The target is a SnoaL-like domain protein from Roseobacteraceae, possibly one domain of a longer chain.

Target sequence: MPPKVIRKAEGRARHEARAEDIALALMGVGPLPCDMFAVDATWERGTEVPAAGRSAIVKIFEDLTAPDTITVDQVVSHGKAASVSGRLTRGTQSRIFCHVIRHTNETATKIAQVVSFEHSGGRNGI

Starting binder: DRILERVLEIADGEPTERGFQRMSRLYVIAAALGDKGDERYQRLYRRVSRLYRAFARRVFRQQ

The predicted pose of the binder on its target:
């Protein structure tokens, strides 16, 4: 059963749409080609030791579980970096997520670094 | 450009969604500066990241 994806913006710029797609894939929603990550890319999730290298990141993707619903509330882009944040549900749990994505250069050729965090979403109306 | 000062000003204020949006922009700018692996930029990025996470928690705690 595919997750329900809710997007708040229309006519989104190309690099914002790319950041959104990357963030959804990091949450287990939709595909992302593994070669979009630089060979030495890192992915830090919360306080965990960062996954170092494309190979480690690919293994994480194999274990991702898509949320029941996911809402993208905000996409912010500047140069080679973007931030995507929103809300998700897994069963009865509501959570807030954020992914900060840094590319290798301003043309967004490869993903160099991702920093992600989630919080328990107790805020009504987030 | 004094990114850290701007982040601290927002963090001193009310934890609002508007403040969260503004701080997100500053955080992304700090992340964009980190393309060199420069230790100075790494320290800035870590400090801004901690402030951003704390601010987000305050915004959500007010629920």
């Amino acid at each position: 059963m595919p997750p329900k994806v809710i997007r708040k913006a229309e006519g989104r710029a190309r690099h914002e749409a790319r950041a959104e797609d990357i963030a959804l894939a990091l949450m287990g929603v939709g595909p992302l080609p593994c070669d979009m990550f630089a060979v030495d890319a890192t992915w830090e999730r919360g306080t965990e030791v960062p996954a170092a290298g494309r190979s480690a990141i690919v293994k994480i993707f194999e274990d991702l579980t898509a949320p029941d619903t996911i809402t993208v509330d905000q996409v912010v882009s500047h140069g080679k970096a973007a931030s995507v944040s929103g809300r998700l549900t897994r069963g009865t749990q509501s959570r807030i997520f954020c992914h900060v994505i840094r590319h290798t250069n301003e043309t967004a050729t490869k993903i160099a670094q991702v920093v992600s965090f989630e919080h328990s979403g107790g805020r009504n109306g987030i | 450009d004094r990114i850290l000062e701007r982040v601290l000003e927002i963090a001193d204020g009310e934890p609002t969604e508007r403040g969260f949006q503004r701080m997100s922009r500053l955080y992304v700018i700090a992340a964009a500066l980190g393309d060199k692996g420069d230790e100075r930029y790494q320290r800035l990025y870590r400090r801004v990241s901690r402030l951003y996470r704390a601010f987000a928690r305050r915004v959500f705690r007010q629920q």

Every structure and binding outcome here is a computational prediction, not a measurement.

The starting binder is the first template, and it stands until a variant improves on it. Its A32, in helix 2, makes a backbone hydrogen bond to target K80. Would A32→I tighten or loosen the predicted grip?

Result: Loosen it greatly. No reliable pose emerges, perhaps because branched isoleucine cannot fit where the helix lies so close to the target.

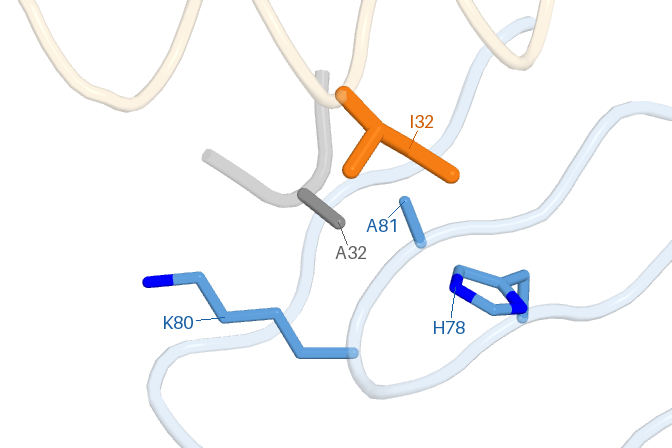
A32→I beside target H78, K80 and A81, with the old side chain gray, the new one orange and target residues blue. Throughout, dashed lines are the polar contacts of just the one model drawn; only those that persist from model to model count as bonds in the text.

Binder V59, in helix 3, has no consistent target contact. Should V59→Q be considered a gain-of-binding variant?

Result: No, it is predicted to lose binding. Its placement becomes uncertain, which the contacts do not explain.

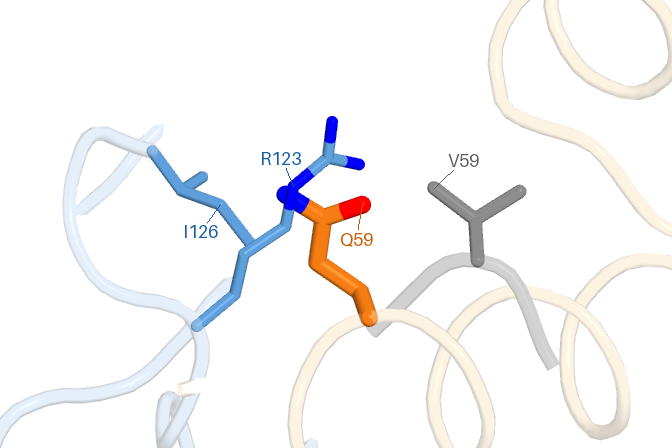
V59→Q with target R123 and I126.

Binder R53, in helix 3, forms a salt bridge with target E44 and rests against F117. Claim: the R53→Y variant and the template are predicted to bind about equally. True or false?

Result: False; the variant is predicted to bind far better and becomes the template. Tyrosine lies against target V100, V115 and F117, a hydrophobic strand surface that probably suits a ring better than a charge. The binder also shifts: its F20 reaches target C98, its Q21 backbone bonds to Q74 and its D35 pairs with R102, while its S24 loses a hydrogen bond to Q74.

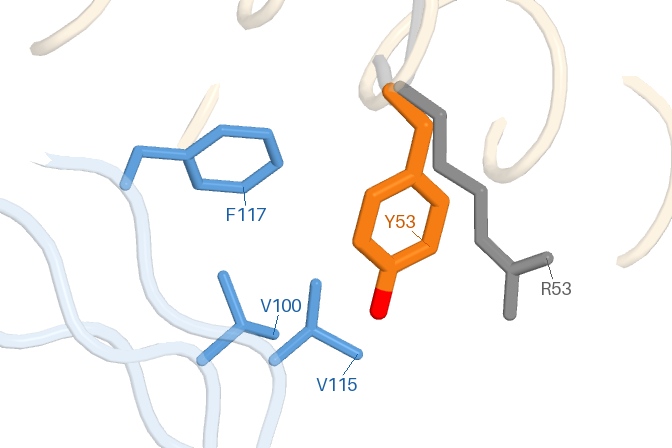
R53→Y with target V100, V115 and F117.

Next door, binder Y52 hydrogen-bonds to target S83 and touches V100. Would Y52→W strengthen or weaken the modelled hold?

Result: Weaken it sharply, leaving no dependable pose. Tryptophan is larger and lacks the hydroxyl, so it likely cannot reproduce tyrosine's fit.

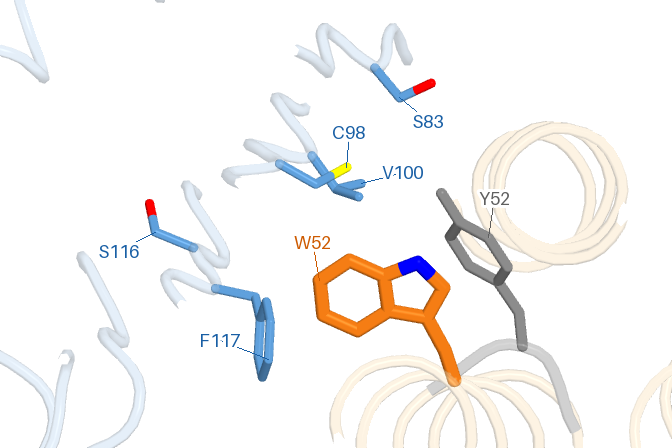
Y52→W with target S83, C98, V100 and F117.

Binder Q21, in helix 2, lies against target Q74 and bonds to it through the backbone. Is Q21→Y expected to gain binding?

Result: No, the predicted loss is large. Tyrosine keeps the backbone bond, hydrogen-bonds to target D73 and touches D73, Q74 and S85. These added contacts do not explain the loss, though a bulky ring may sit poorly on this polar patch.

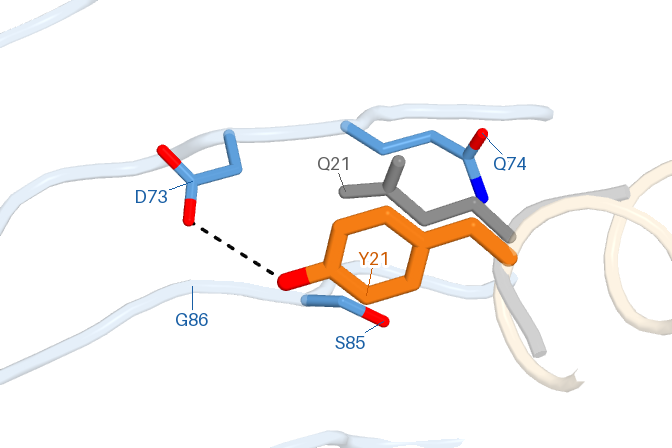
Q21→Y with target D73, Q74 and S85.

Binder E17, in helix 2, touches target I96. Claim: E17→D leaves predicted binding about the same. True or false?

Result: True, and the template stays. The shorter aspartate keeps the charge but has no lasting target contact, suggesting that the touch on I96 contributes little.

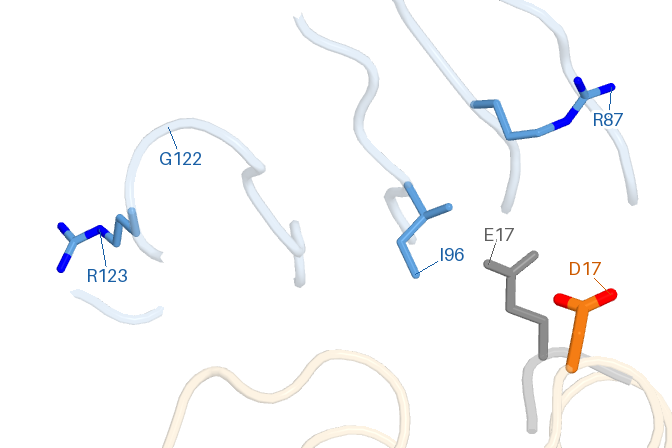
E17→D with target R87, I96 and R123.

Binder A31, in helix 2, only grazes target A81 and R102. Would A31→M tighten or loosen the computed grip?

Result: Loosen it a great deal. The variant finds no convincing pose, so the space beside this alanine may be too small for methionine.

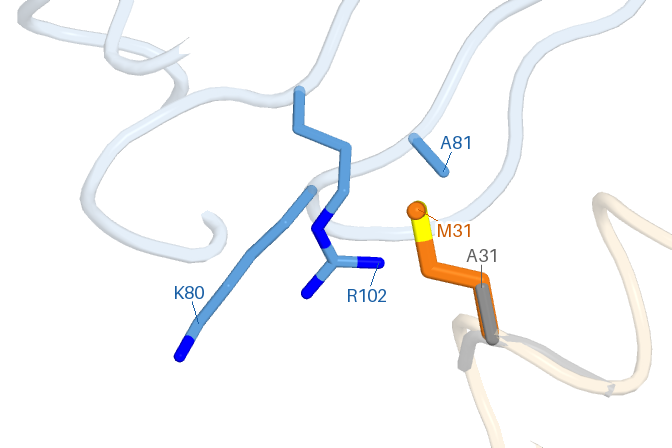
A31→M with target K80, A81 and R102.

Binder L33, also in helix 2, makes no regular contact with the target. Should L33→E count as a gain-of-binding variant?

Result: Yes, it is predicted to gain binding and becomes the template. Glutamate stays clear of the target too, and binder K36 loses a salt bridge to target E106, so contacts do not explain the gain. A charged residue may simply suit an exposed position better than leucine.

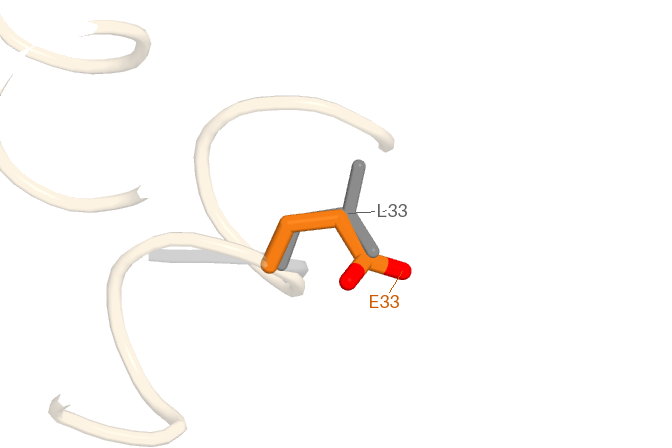
L33→E, with no target residue close enough to draw.

Binder Q21 still touches target Q74 and makes its backbone bond. Claim: the Q21→L variant and the template bind about equally in the model. True or false?

Result: False; the variant is predicted to bind far worse, with no reliable pose. As with tyrosine, a sizeable, less polar side chain seems ill suited here.

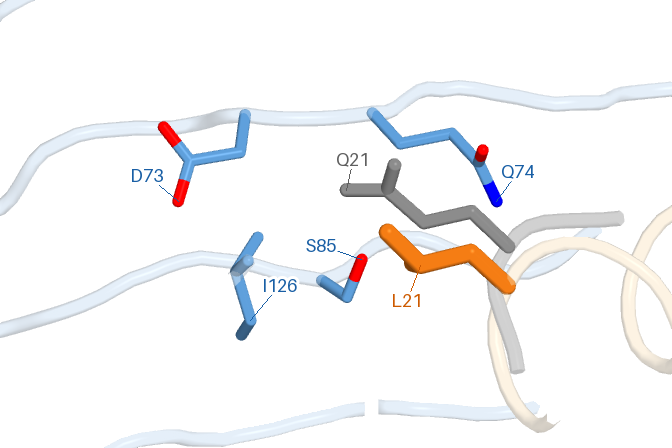
Q21→L with target D73, Q74 and S85.

In the template carrying E33, binder A31 still just brushes target A81 and R102. Would A31→M now tighten or loosen the predicted hold?

Result: Loosen it, again severely. Methionine reaches target V100 and R102, but the binder moves, costing its Y52 the bond to S83 and its Y53 the contact with V100. The extra bulk probably displaces better interactions.

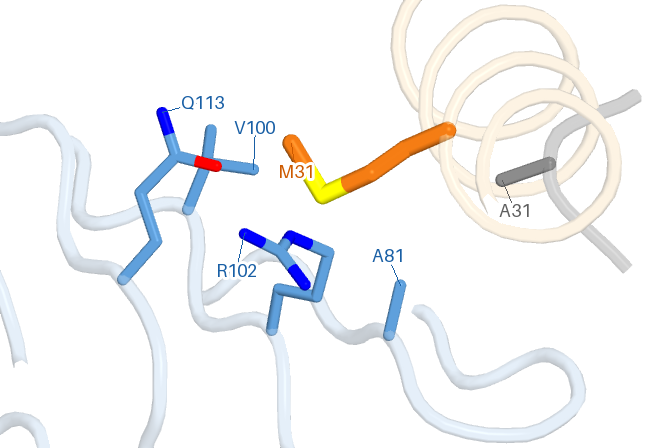
A31→M with target A81, V100 and R102.

Binder Y52 likewise retains its bond to target S83 and its contact with V100. Is Y52→W a gain-of-binding variant on this template?

Result: No, predicted binding falls steeply. Tryptophan covers target C98, V100 and F117 but makes no bond to S83, and the shifted binder loses the Q21 backbone bond to target Q74. More hydrophobic contact apparently cannot replace tyrosine's size and hydroxyl.

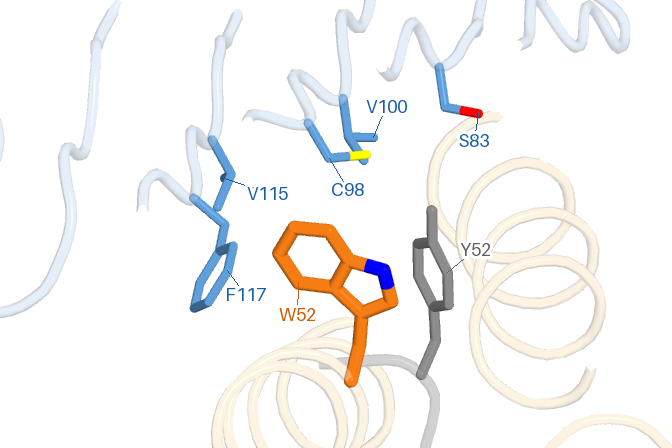
Y52→W with target S83, C98, V100 and F117.

Binder A32 now rests against target H78. Claim: A32→G makes little difference to predicted binding. True or false?

Result: False; the variant is predicted to bind much worse and has no settled pose. Glycine removes the methyl group and tends to destabilize helices. Since isoleucine also fared badly, the position seems to need a small, helix-favoring side chain.

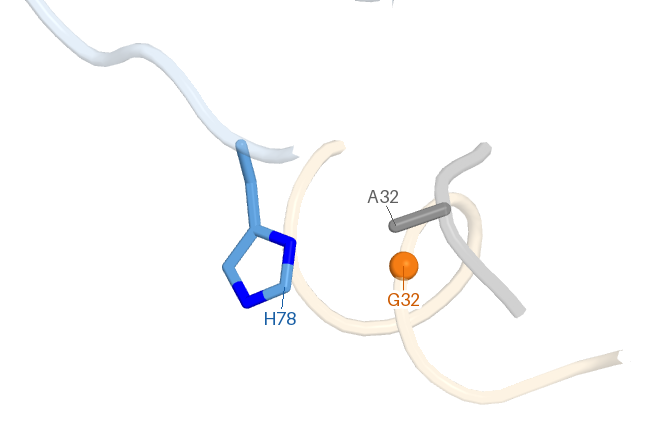
A32→G with target H78.

Binder Y45, in helix 3, hydrogen-bonds to target R102. Would Y45→W strengthen or weaken the modelled grip?

Result: Weaken it greatly. Tryptophan lies on target V100 and V115 instead, and the binder shifts, breaking the salt bridge from its D35 to target R102. The tyrosine hydroxyl may help hold that arginine in place.

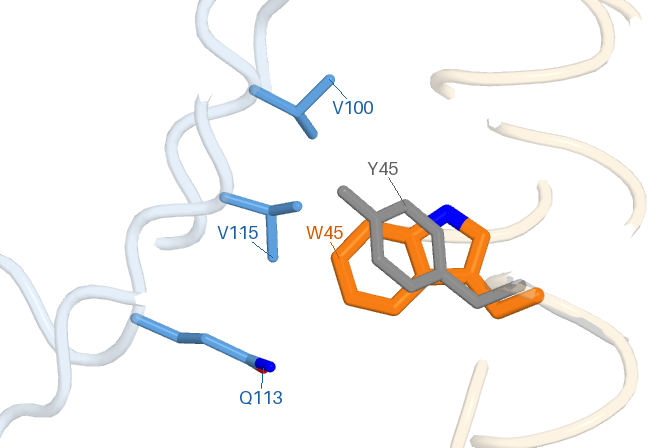
Y45→W with target V100, Q113 and V115.

Binder Q62, in the C-terminal tail, hydrogen-bonds to the backbone of target E118. Should Q62→N be considered a gain-of-binding variant?

Result: No, it is expected to lose binding. Asparagine only skims target T47 and F117. It offers the same amide on a chain one carbon shorter, probably too short for the bond.

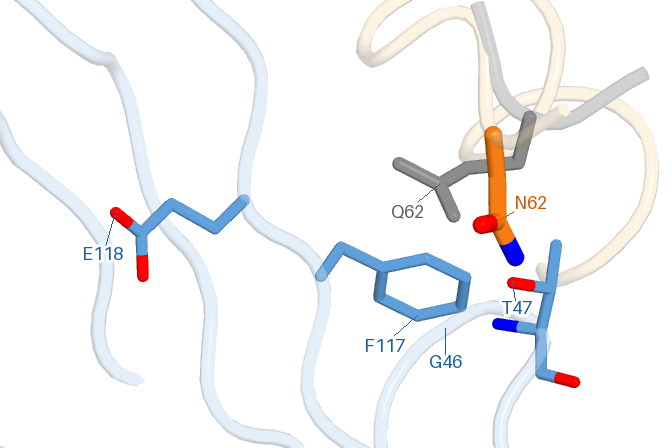
Q62→N with target T47, F117 and E118.

Binder D35, in helix 2, lies against target K80 and forms salt bridges with both K80 and R102. Claim: the D35→T variant and the template have similar predicted affinity. True or false?

Result: False; the variant is predicted to bind far worse. Threonine hardly reaches K80, both bridges disappear, and the displaced binder loses its bonds to target Q74 and S83. The negative charge likely anchors this end of the helix.

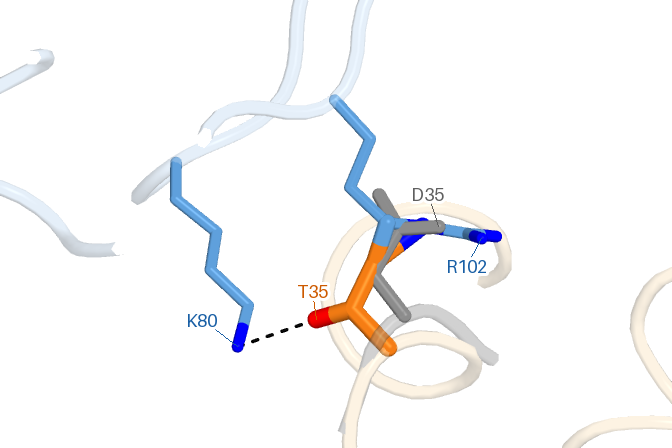
D35→T with target K80 and R102.

Binder Q21 meets target Q74 through both packing and a backbone bond. Would Q21→A tighten or loosen the predicted grip?

Result: Neither, likely, and the template is kept. Alanine gives up the packing but preserves the backbone bond. Glutamine's side chain thus seems dispensable, and the losses with tyrosine and leucine probably reflect the hydrophobic bulk they bring.

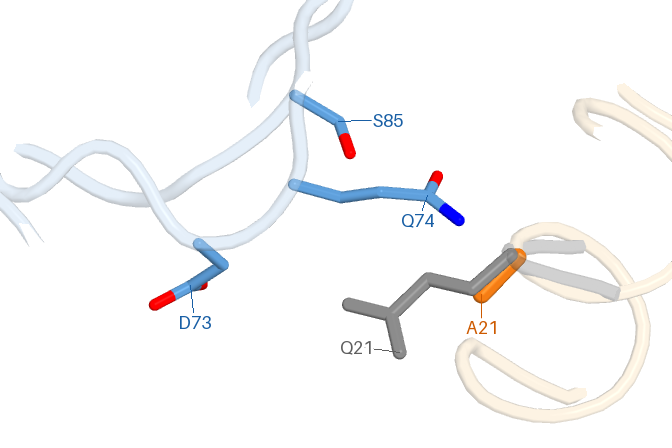
Q21→A with target D73, Q74 and S85.

Binder Y45 supplies a hydrogen bond to target R102. Is Y45→M expected to gain binding?

Result: No, it suffers a large predicted loss. Methionine keeps no stable target contact, and as the binder moves, its F20 leaves target C98. Both replacements at this position lack the hydroxyl, which supports a role for the bond to R102.

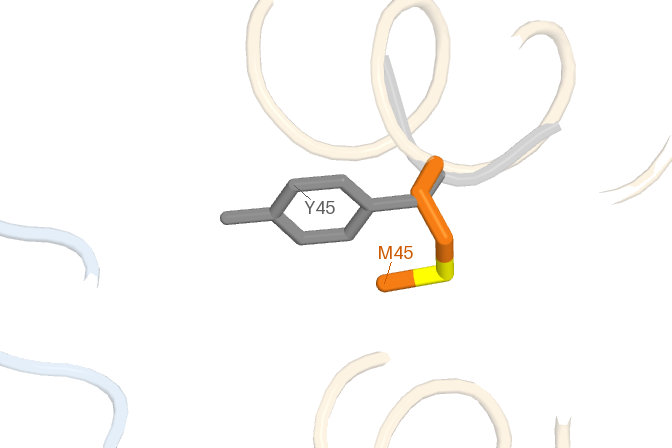
Y45→M, with no target residue close enough to draw.

Binder Y53 covers target V100, V115 and F117. Claim: the Y53→E variant and the template are predicted to bind about equally. True or false?

Result: False; the variant is predicted to bind far worse. Glutamate touches target F117 and hydrogen-bonds to H119 but abandons both valines, and the pose changes. Arginine and glutamate both trail tyrosine, suggesting that this patch disfavors charge of either sign.

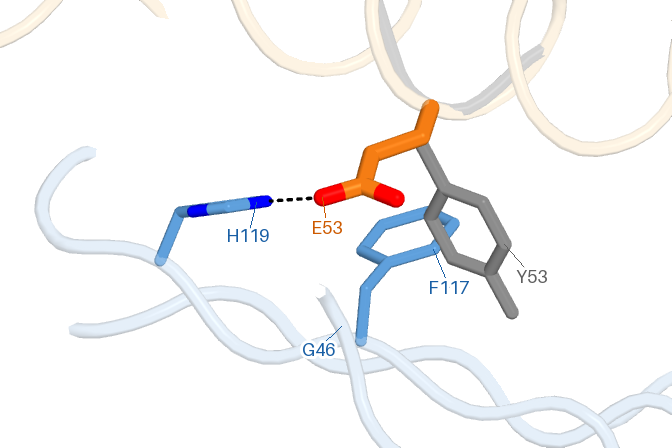
Y53→E with target G46, F117 and H119.

The best design carries R53→Y and L33→E and is predicted to bind far better than the starting binder.

Final binder: DRILERVLEIADGEPTERGFQRMSRLYVIAAAEGDKGDERYQRLYRRVSRLYYAFARRVFRQQ

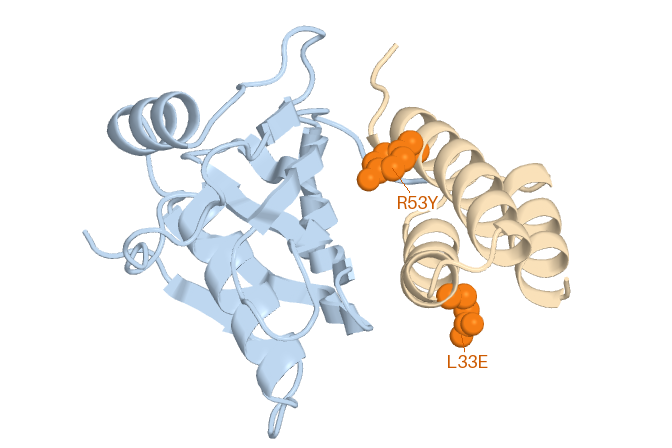
The final complex, with the target pale blue, the binder pale orange and the side chains changed from the start as orange spheres.

The predictions favor a binder that lays two helices across the target's strands. At the center they favor an aromatic ring at binder position 53, over target V100, V115 and F117. Binder F20, Y27, V28, A56 and F60 supply further packing, though no variant tests them.

Polar anchors surround that packing. The models prefer tyrosine at binder 52 for target S83, tyrosine at 45 for R102, aspartate at 35 for K80 and R102, and glutamine at 62 for the E118 backbone. Binder positions 31 and 32 do best as alanine, position 21 accepts glutamine or alanine, and position 17 accepts either acid. Away from steady contacts, glutamate is favored over leucine at 33, and valine over glutamine at 59.

The predictions argue against charge at binder 53, bulk at 31 or 32, glycine at 32, large hydrophobic groups at 21, and trading a polar anchor for extra packing.